# Fitting a nanobody to a Planctomycetota RNA-binding protein

How do you grip a surface that is both greasy and charged? This site on an RNA-binding protein from a Planctomycetota bacterium sets a helical phenylalanine among lysines, an arginine and glutamates. A binder has to cover the ring without stranding the polar groups around it. All structures and binding effects here are computed by a model, and none is measured.

The target sequence: MAGSNEISRRDGLTLAQAVKAAGLAETGGQGKFIIREGQIRVNGVPETKPGAQLKVGDRIAMDGEPEWIVTE

The starting nanobody: QVQLVETGGGLVQAGGSLRLSCAASGNNFSAYAMGWFRQAPGKQRELVAAIYRRGSTHYADSVKGRFTISRDNTKGSVYLQMNSLKPEDTAVYYCAATSEDESEGDDFYWGRGTQVTVSS

The predicted pose of the binder on its target:
């Protein structure tokens, strides 16, 4: 799904918001637990802070799932 | 702000059971996703179980079928029933809470932990 794995940053985007928007989690709380457990990588590096702010061009990955990219 | 206090840890023989409790104080307990993490000496803190606002649950593979997480929103409490305990379950167990609202950038609230020691 090239180009369809994008999440707009708009006015600001945290990792928890992105994980839920990408469908990697069903709820905000689930997403935060997934992040805290270390299952989410940002630009290839595990990020455990649910409130981490994302920038345009950041790549979000979870094993077994397609990669997502943050856009405008 | 939420404060979390764990109880129920102790020494138990392999094959035994313990029930951990976590009392939450503060506002709006039902708005939090709750869980248990554990940390063994020299290891990273790891997720054991989580329970979300609507009661759905998640378990680490190592505890599936042996541990059960539950919550009582009226008491503001979360529980971990631990059955068929193994020496590998020895760790400090931490209650954890985080907001179900993904739009907020808050991190986790943590309890002080309760020691569980499983002897062979």
């Amino acid at each position: 799904m090239a180009g369809s794995n994008e999440i707009s940053r708009r006015d600001g985007l945290t990792l928890a918001q992105a994980v839920k928007a990408a469908g990697l989690a069903e709820t905000g709380g689930q997403g935060k637990f997934i992040i805290r457990e270390g299952q989410i990588r940002v630009n290839g590096v595990p990020e455990t802070k649910p409130g981490a702010q994302l920038k345009v061009g950041d790549r979000i990955a979870m094993d077994g799932e397609p990669e997502w990219i943050v856009t405008e | 702000q939420v404060q979390l206090v764990e109880t129920g840890g102790g020494l138990v023989q392999a094959g035994g059971s313990l029930r951990l409790s976590c009392a939450a104080s503060g506002n709006n307990f039902s708005a939090y996703a709750m869980g248990w993490f554990r940390q063994a000496p020299g290891k990273q803190r790891e997720l054991v179980a989580a329970i979300y606002r609507r009661g759905s649950t998640h378990y680490a593979d190592s505890v599936k079928g042996r541990f059960t997480i539950s919550r009582d929103n009226t008491k503001g409490s979360v529980y971990l029933q631990m059955n068929s305990l193994k020496p590998e379950d020895t760790a400090v167990y931490y209650c954890a809470a985080t907001s179900e609202d993904e739009s907020e950038g808050d991190d986790f609230y943590w309890g002080r932990g309760t020691q569980v020691t499983v002897s062979s």

Residues are numbered sequentially along each chain, without an antibody numbering scheme. Every mutation is in the binder, and each variant is compared with the parent sequence, the best design up to that point.

1. Gly35Asp changes a CDR1 glycine that just grazes the target's Phe33. Predicted binding shows a large loss relative to the parent sequence. The model cannot place the variant reliably, probably because a charged side chain fits poorly in a tight space beside an aromatic ring.

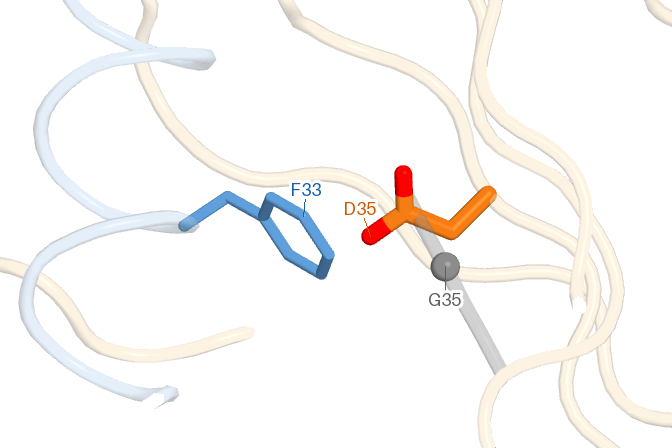
Gly35Asp beside target Phe33, with the old side chain in gray, the new one in orange and target residues in blue. Only one of the repeated predictions is pictured each time, with dashes for its possible hydrogen bonds; the description keeps to bonds found in a majority of the models.

2. His58Arg replaces a CDR2 histidine in marginal contact with the target's Glu37. The predicted outcome is an improvement. Arginine forms a salt bridge with that glutamate, plausibly because it is longer and more dependably charged than histidine. The mutation is carried forward.

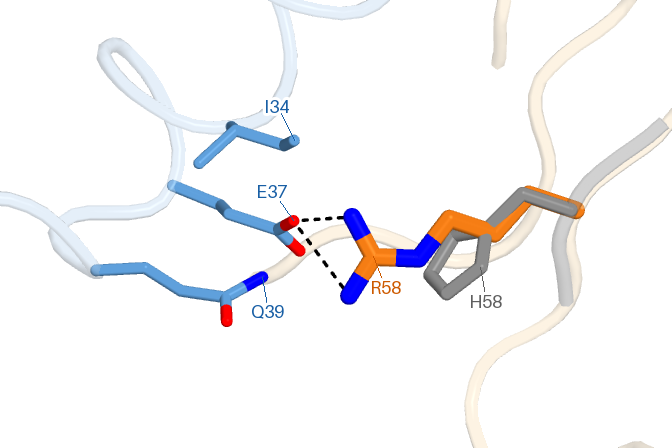
His58Arg with target Ile34, Glu37 and Gln39.

3. Thr98Gln+Gly105Lys+Phe108Leu alters CDR3. Thr98 rests against the target's Lys32 and Phe33, Gly105 brushes target Gly51, and Phe108 covers target Lys32, Phe33, Arg36 and Pro50. Computationally, this variant binds far less favorably than the parent sequence. No dependable complex emerges. Losing the broad aromatic contact could be costly, but the mutations cannot be judged separately.

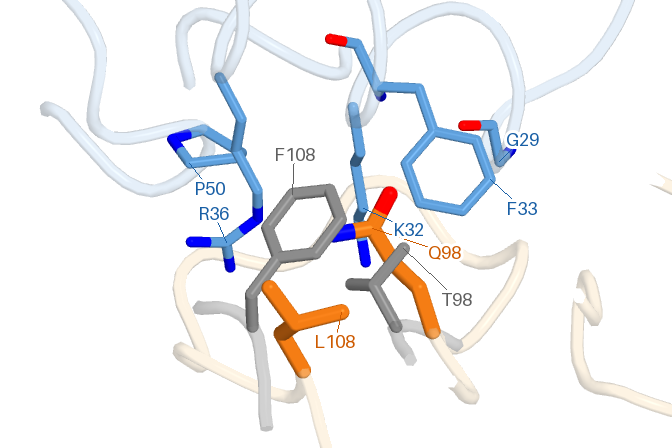
Thr98Gln and Phe108Leu with target Gly29, Lys32, Phe33, Arg36 and Pro50.

4. Glu100Leu replaces a CDR3 glutamate that hydrogen-bonds to the target's Thr27 and the backbone of its Gly29. The result is a large loss in predicted binding, and the binder's placement becomes uncertain. Leucine's side chain cannot accept hydrogen bonds, so the loop probably loses an anchor.

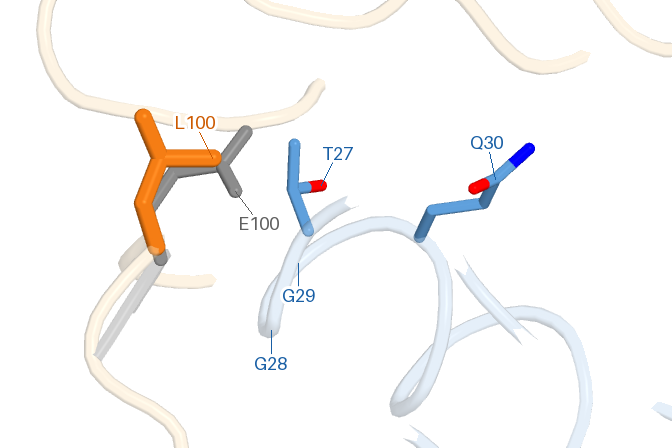
Glu100Leu with target Thr27, Gly28, Gly29 and Gln30.

5. Ser56Pro+Thr98Val+Glu104Ser spans CDR2 and CDR3. Ser56 has no lasting target contact, Thr98 lies against target Lys32 and Phe33, and the backbone of Glu104 hydrogen-bonds to that lysine. Modelled engagement of the target improves. Pro56 stays clear of the target, Val98 keeps threonine's contacts, Ser104 hydrogen-bonds to Lys32, and the binder's Ser103 gains a hydrogen bond to target Gln17. Valine's similar shape and greasier surface may suit the ring, though no single mutation can take the credit. All three are kept.

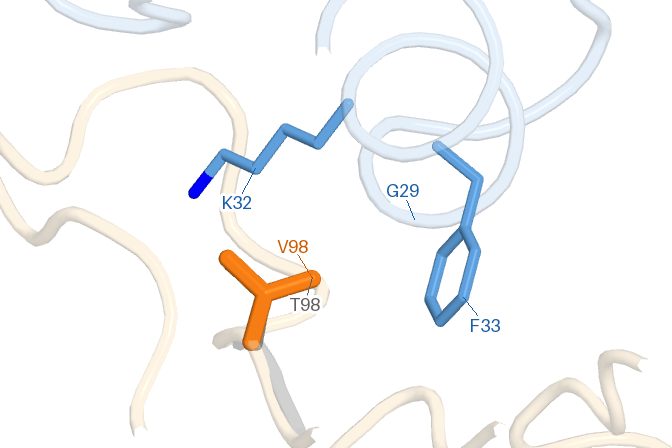
Thr98Val with target Gly29, Lys32 and Phe33.

6. Tyr52Arg+Ser99Tyr+Ser103Ala changes a CDR2 tyrosine lying across target Gly29, Gln30 and Phe33, along with serines that hydrogen-bond to target Lys32 (through the backbone of Ser99) and Gln17 (Ser103). The variant is predicted to bind far less favorably. Arg52 finds a salt bridge with target Glu26 and Glu100 adds a backbone bond to Gly29, but Tyr99 loses steady contact, Ala103 only skims Gln17, and Ser104 releases Lys32. The gains apparently fail to repay these scattered losses.

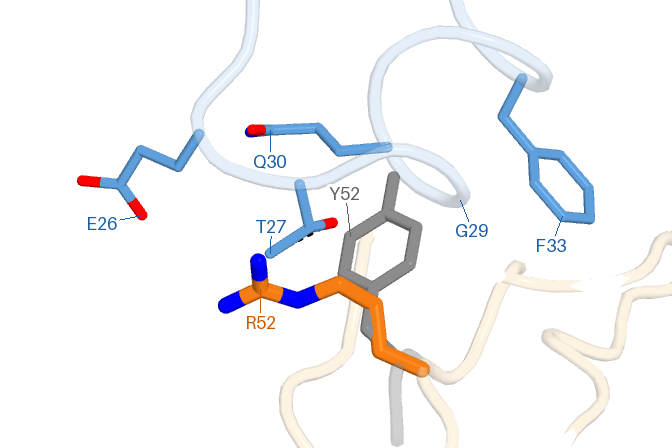
Tyr52Arg with target Glu26, Thr27, Gly29, Gln30 and Phe33.

7. Glu100Leu now goes into the updated parent sequence, where the glutamate still hydrogen-bonds to target Thr27 and the Gly29 backbone. Predicted binding again drops sharply, with no trustworthy placement. The need for a polar side chain here seems to hold in both backgrounds.

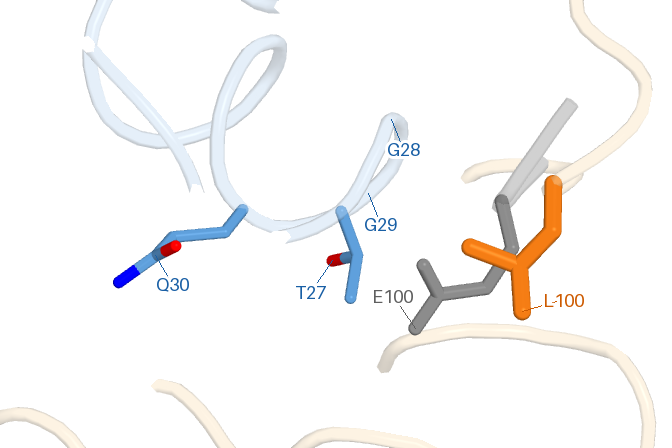
Glu100Leu with target Thr27, Gly28, Gly29 and Gln30.

8. Val98Glu puts an acid in place of the valine touching target Lys32 and Phe33. The computed outcome is a large loss. Glu98 keeps those contacts and forms salt bridges with target Lys32 and Arg36, yet the binder's Phe37 loses Arg36, Phe108 loses Lys32, and Ser103 loses target Gln17. The new charge pairs may come at the expense of the surrounding packing.

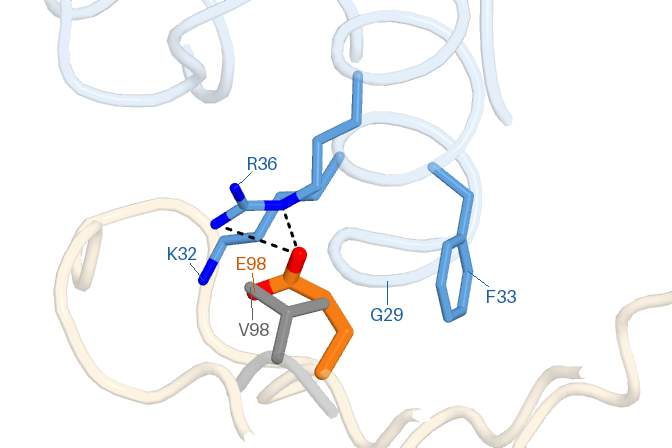
Val98Glu with target Gly29, Lys32, Phe33 and Arg36.

9. Tyr52Ser removes the ring that lies over target Gly29, Gln30 and Phe33. Computationally, the variant binds more favorably than the parent sequence, and it takes over that role. Ser52 nestles against target Thr27 and hydrogen-bonds to it. The binder's Phe37 shifts from target Arg36 to Glu37, and the backbone of Leu47 bonds to that glutamate. There are costs: binder Ala33 leaves target Phe33, Arg58 loses its salt bridge, and binder Glu46 approaches the like-charged Glu37. The smaller residue seems to let the whole nanobody settle differently.

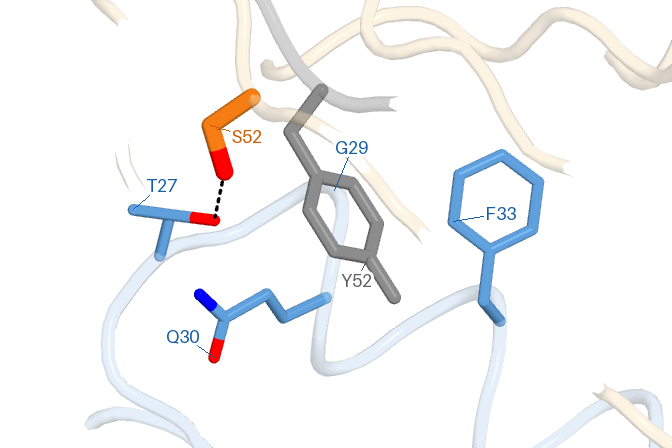
Tyr52Ser with target Thr27, Gly29, Gln30 and Phe33.

10. Val98Leu lengthens the side chain that meets target Lys32 and Phe33. The result is a large predicted loss in binding, and the model finds no convincing arrangement. Hydrophobicity alone is evidently insufficient. Threonine and valine are compact and branch next to the backbone, a shape that this spot appears to prefer over longer side chains.

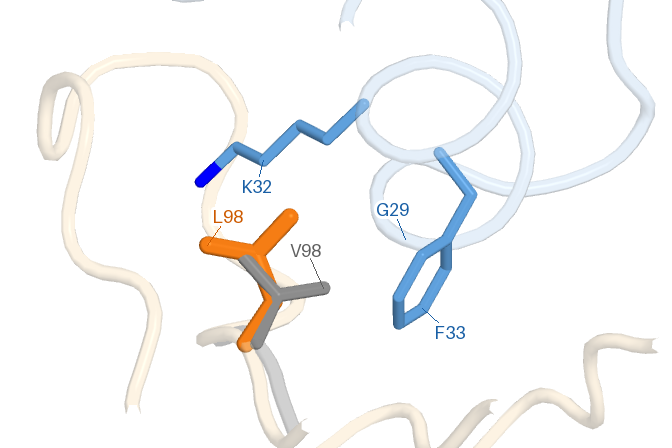
Val98Leu with target Gly29, Lys32 and Phe33.

11. Ser104Val+Asp106Glu+Asp107Ala reworks a stretch of CDR3. Ser104 hydrogen-bonds to target Lys32, Asp106 sits against target Lys49 and Pro50, and Asp107 has no regular partner. Predicted engagement falls steeply, and the complex is too uncertain to read contacts from. A changed loop shape is one possible cause, but no mutation can be singled out.

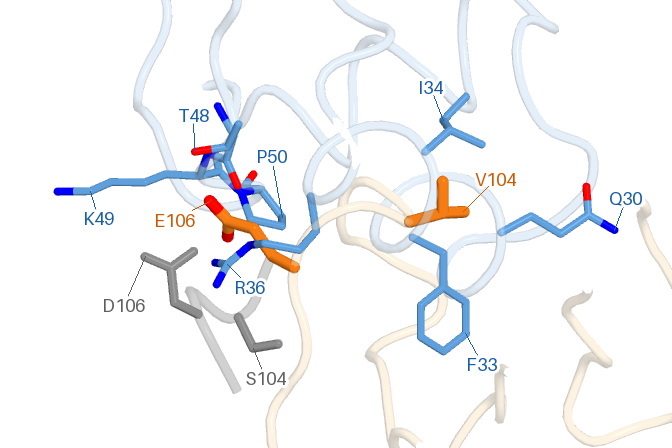
Asp106Glu and Ser104Val, laid onto the earlier design's pose, with target Gln30, Phe33, Ile34, Arg36, Thr48, Lys49 and Pro50.

12. Gly35Pro returns to the glycine at the edge of target Phe33. In the model, this variant binds much less favorably. Proline does press against the ring, while binder Phe37 regains target Arg36 and Glu100 regains target Thr27. However, the hydrogen bonds from Ser52 to Thr27 and from Leu47 to target Glu37 disappear. Together with the aspartate result, this suggests that position 35 has little room to spare.

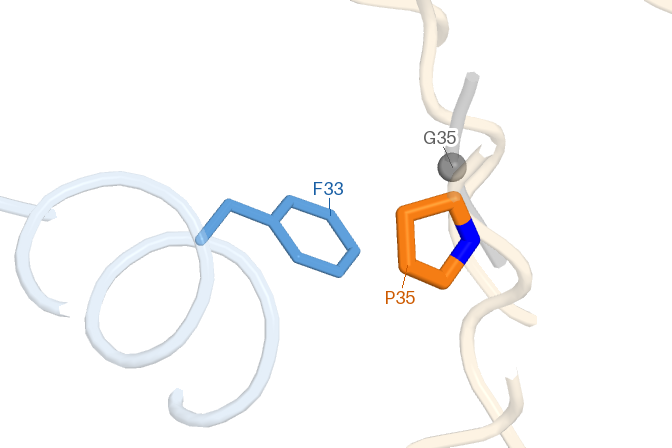
Gly35Pro beside target Phe33.

13. Ser104Lys swaps out the serine that hydrogen-bonds to target Lys32. Predicted binding is about level with the parent sequence, which stays in place. Lys104 makes only glancing contact with Lys32, and binder Glu102 slips away from target Lys20 and Gly28. The serine's hydrogen bond therefore looks dispensable.

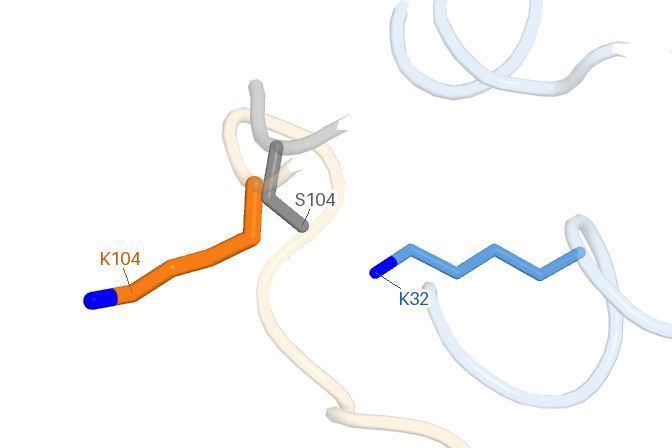
Ser104Lys beside target Lys32.

14. Ala33Arg+Arg58Lys+Ala96Arg touches every CDR. Ala33 contacts target Gly29, and Ala96 contacts target Phe33. Arg58 now lies along target Gln30 and Ile34 and hydrogen-bonds to the backbone of target Leu24. The predicted outcome is a large loss, without a well-defined complex. Arginines in place of close-fitting alanines could crowd the helix, although the lysine may also contribute.

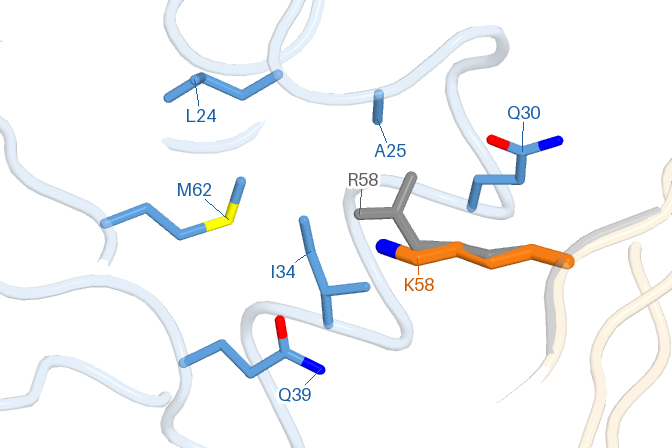
Arg58Lys, laid onto the earlier design's pose, with target Leu24, Ala25, Gln30, Ile34, Gln39 and Met62.

15. Ala50Trp enlarges a CDR2 alanine that touches target Phe33. Computationally, the variant binds far less favorably. Tryptophan reaches both Phe33 and target Gln30, but Ser52 loses its hold on target Thr27, and binder Phe37 moves from target Glu37 back to Arg36. As with Gly35Pro, added bulk near the ring seems to undo the seating that arrived with Ser52.

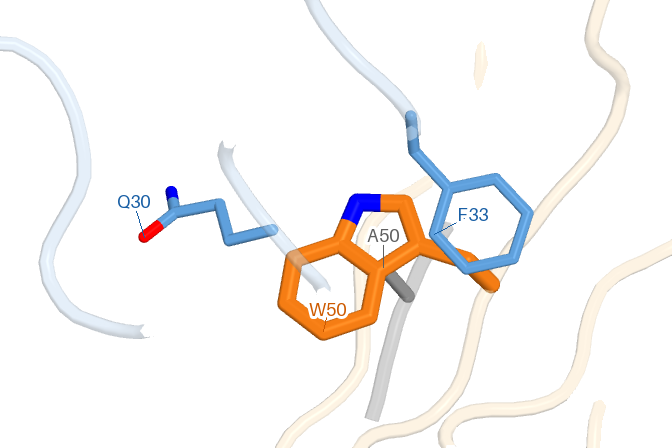
Ala50Trp with target Gln30 and Phe33.

16. Asp106Ser changes the aspartate lying against target Lys49 and Pro50. The result is a large loss in computed binding. Serine keeps no steady contact, and in CDR2, Pro56 loses target Glu26 while Arg58 loses the backbone of target Leu24. Aspartate may secure this edge of the interface, helped by the positive charge nearby.

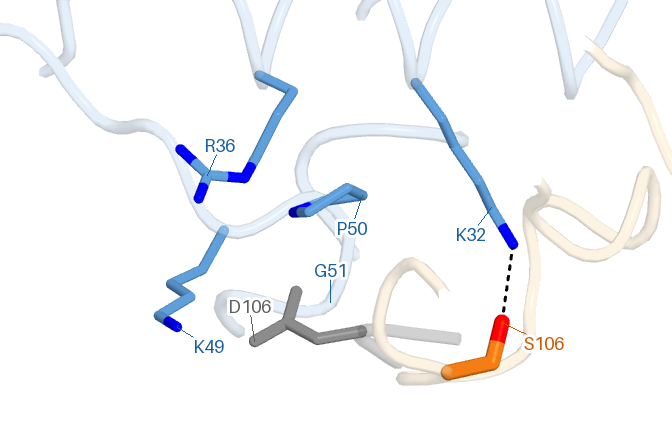
Asp106Ser with target Lys32, Arg36, Lys49, Pro50 and Gly51.

17. Ser52Asp adds charge to the residue that touches and hydrogen-bonds to target Thr27. Predicted engagement declines, though less severely than in the previous variant. Aspartate stays against Thr27 without the hydrogen bond, and Glu100 loses its bond to the backbone of target Gly29. A small, neutral hydroxyl seems a better match here.

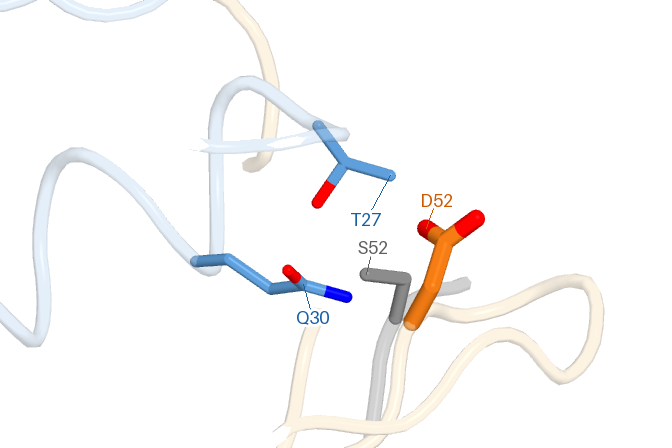
Ser52Asp with target Thr27 and Gln30.

18. Ser99Leu replaces a serine that holds target Lys32 through a backbone hydrogen bond. The variant is predicted to bind more favorably, and the mutation is kept. Leucine preserves that bond, Glu100 gains hydrogen bonds to target Thr27 and the Gly29 backbone, and Ser103 bonds to target Gln17. Meanwhile, Ser104 releases Lys32 and Glu102 leaves target Thr14 and Gly28. Leucine's side chain adds no clear contact, so it may act by shaping the loop. The earlier variant containing Tyr99 cautions against assuming that any large residue would serve.

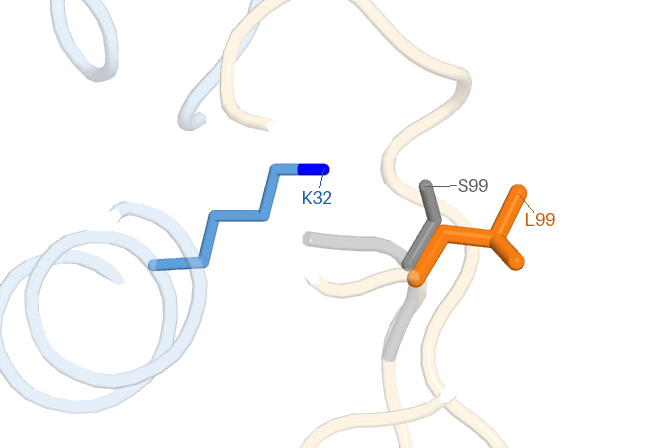
Ser99Leu beside target Lys32.

The best design overall is this last variant, carrying Tyr52Ser+Ser56Pro+His58Arg+Thr98Val+Ser99Leu+Glu104Ser. Its predicted binding is far better than that of the starting nanobody, and the model is confident about its interface.

The final sequence: QVQLVETGGGLVQAGGSLRLSCAASGNNFSAYAMGWFRQAPGKQRELVAAISRRGPTRYADSVKGRFTISRDNTKGSVYLQMNSLKPEDTAVYYCAAVLEDESSGDDFYWGRGTQVTVSS

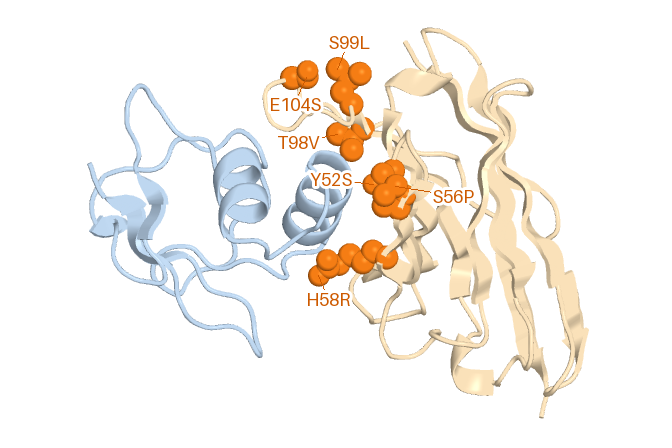
The whole final complex, with the target in pale blue, the binder in pale orange and the side chains that differ from the start as orange spheres.

What does this target want from a binder? The predictions favor a close, nonpolar enclosure for its Phe33, built from the binder's Phe37, Leu47, Ala50, Ala96, Val98 and Phe108, with Phe108 and Trp110 also covering target Arg36. They favor glycine at binder position 35, alanine at 50 and a compact, beta-branched residue at 98.

Around that core, the predictions favor well-placed polar groups. Binder Ser52 and Glu100 hold target Thr27, and Glu100 also holds Gly29. Arg58 reaches the target's Leu24 backbone, Glu102 pairs with target Lys20, and Asp106 meets target Pro50 and Gly51. Target Lys32 is held by the CDR3 backbone at positions 99, 101 and 105, with leucine preferred at 99 and some freedom at 104.

The modelled results argue against extra bulk or charge beside target Phe33, an acid at binder position 52, and replacing the acids at 100 and 106 with leucine and serine. They also warn against judging a mutation by its own new contacts, since a salt bridge or a larger ring can cost more elsewhere than it brings.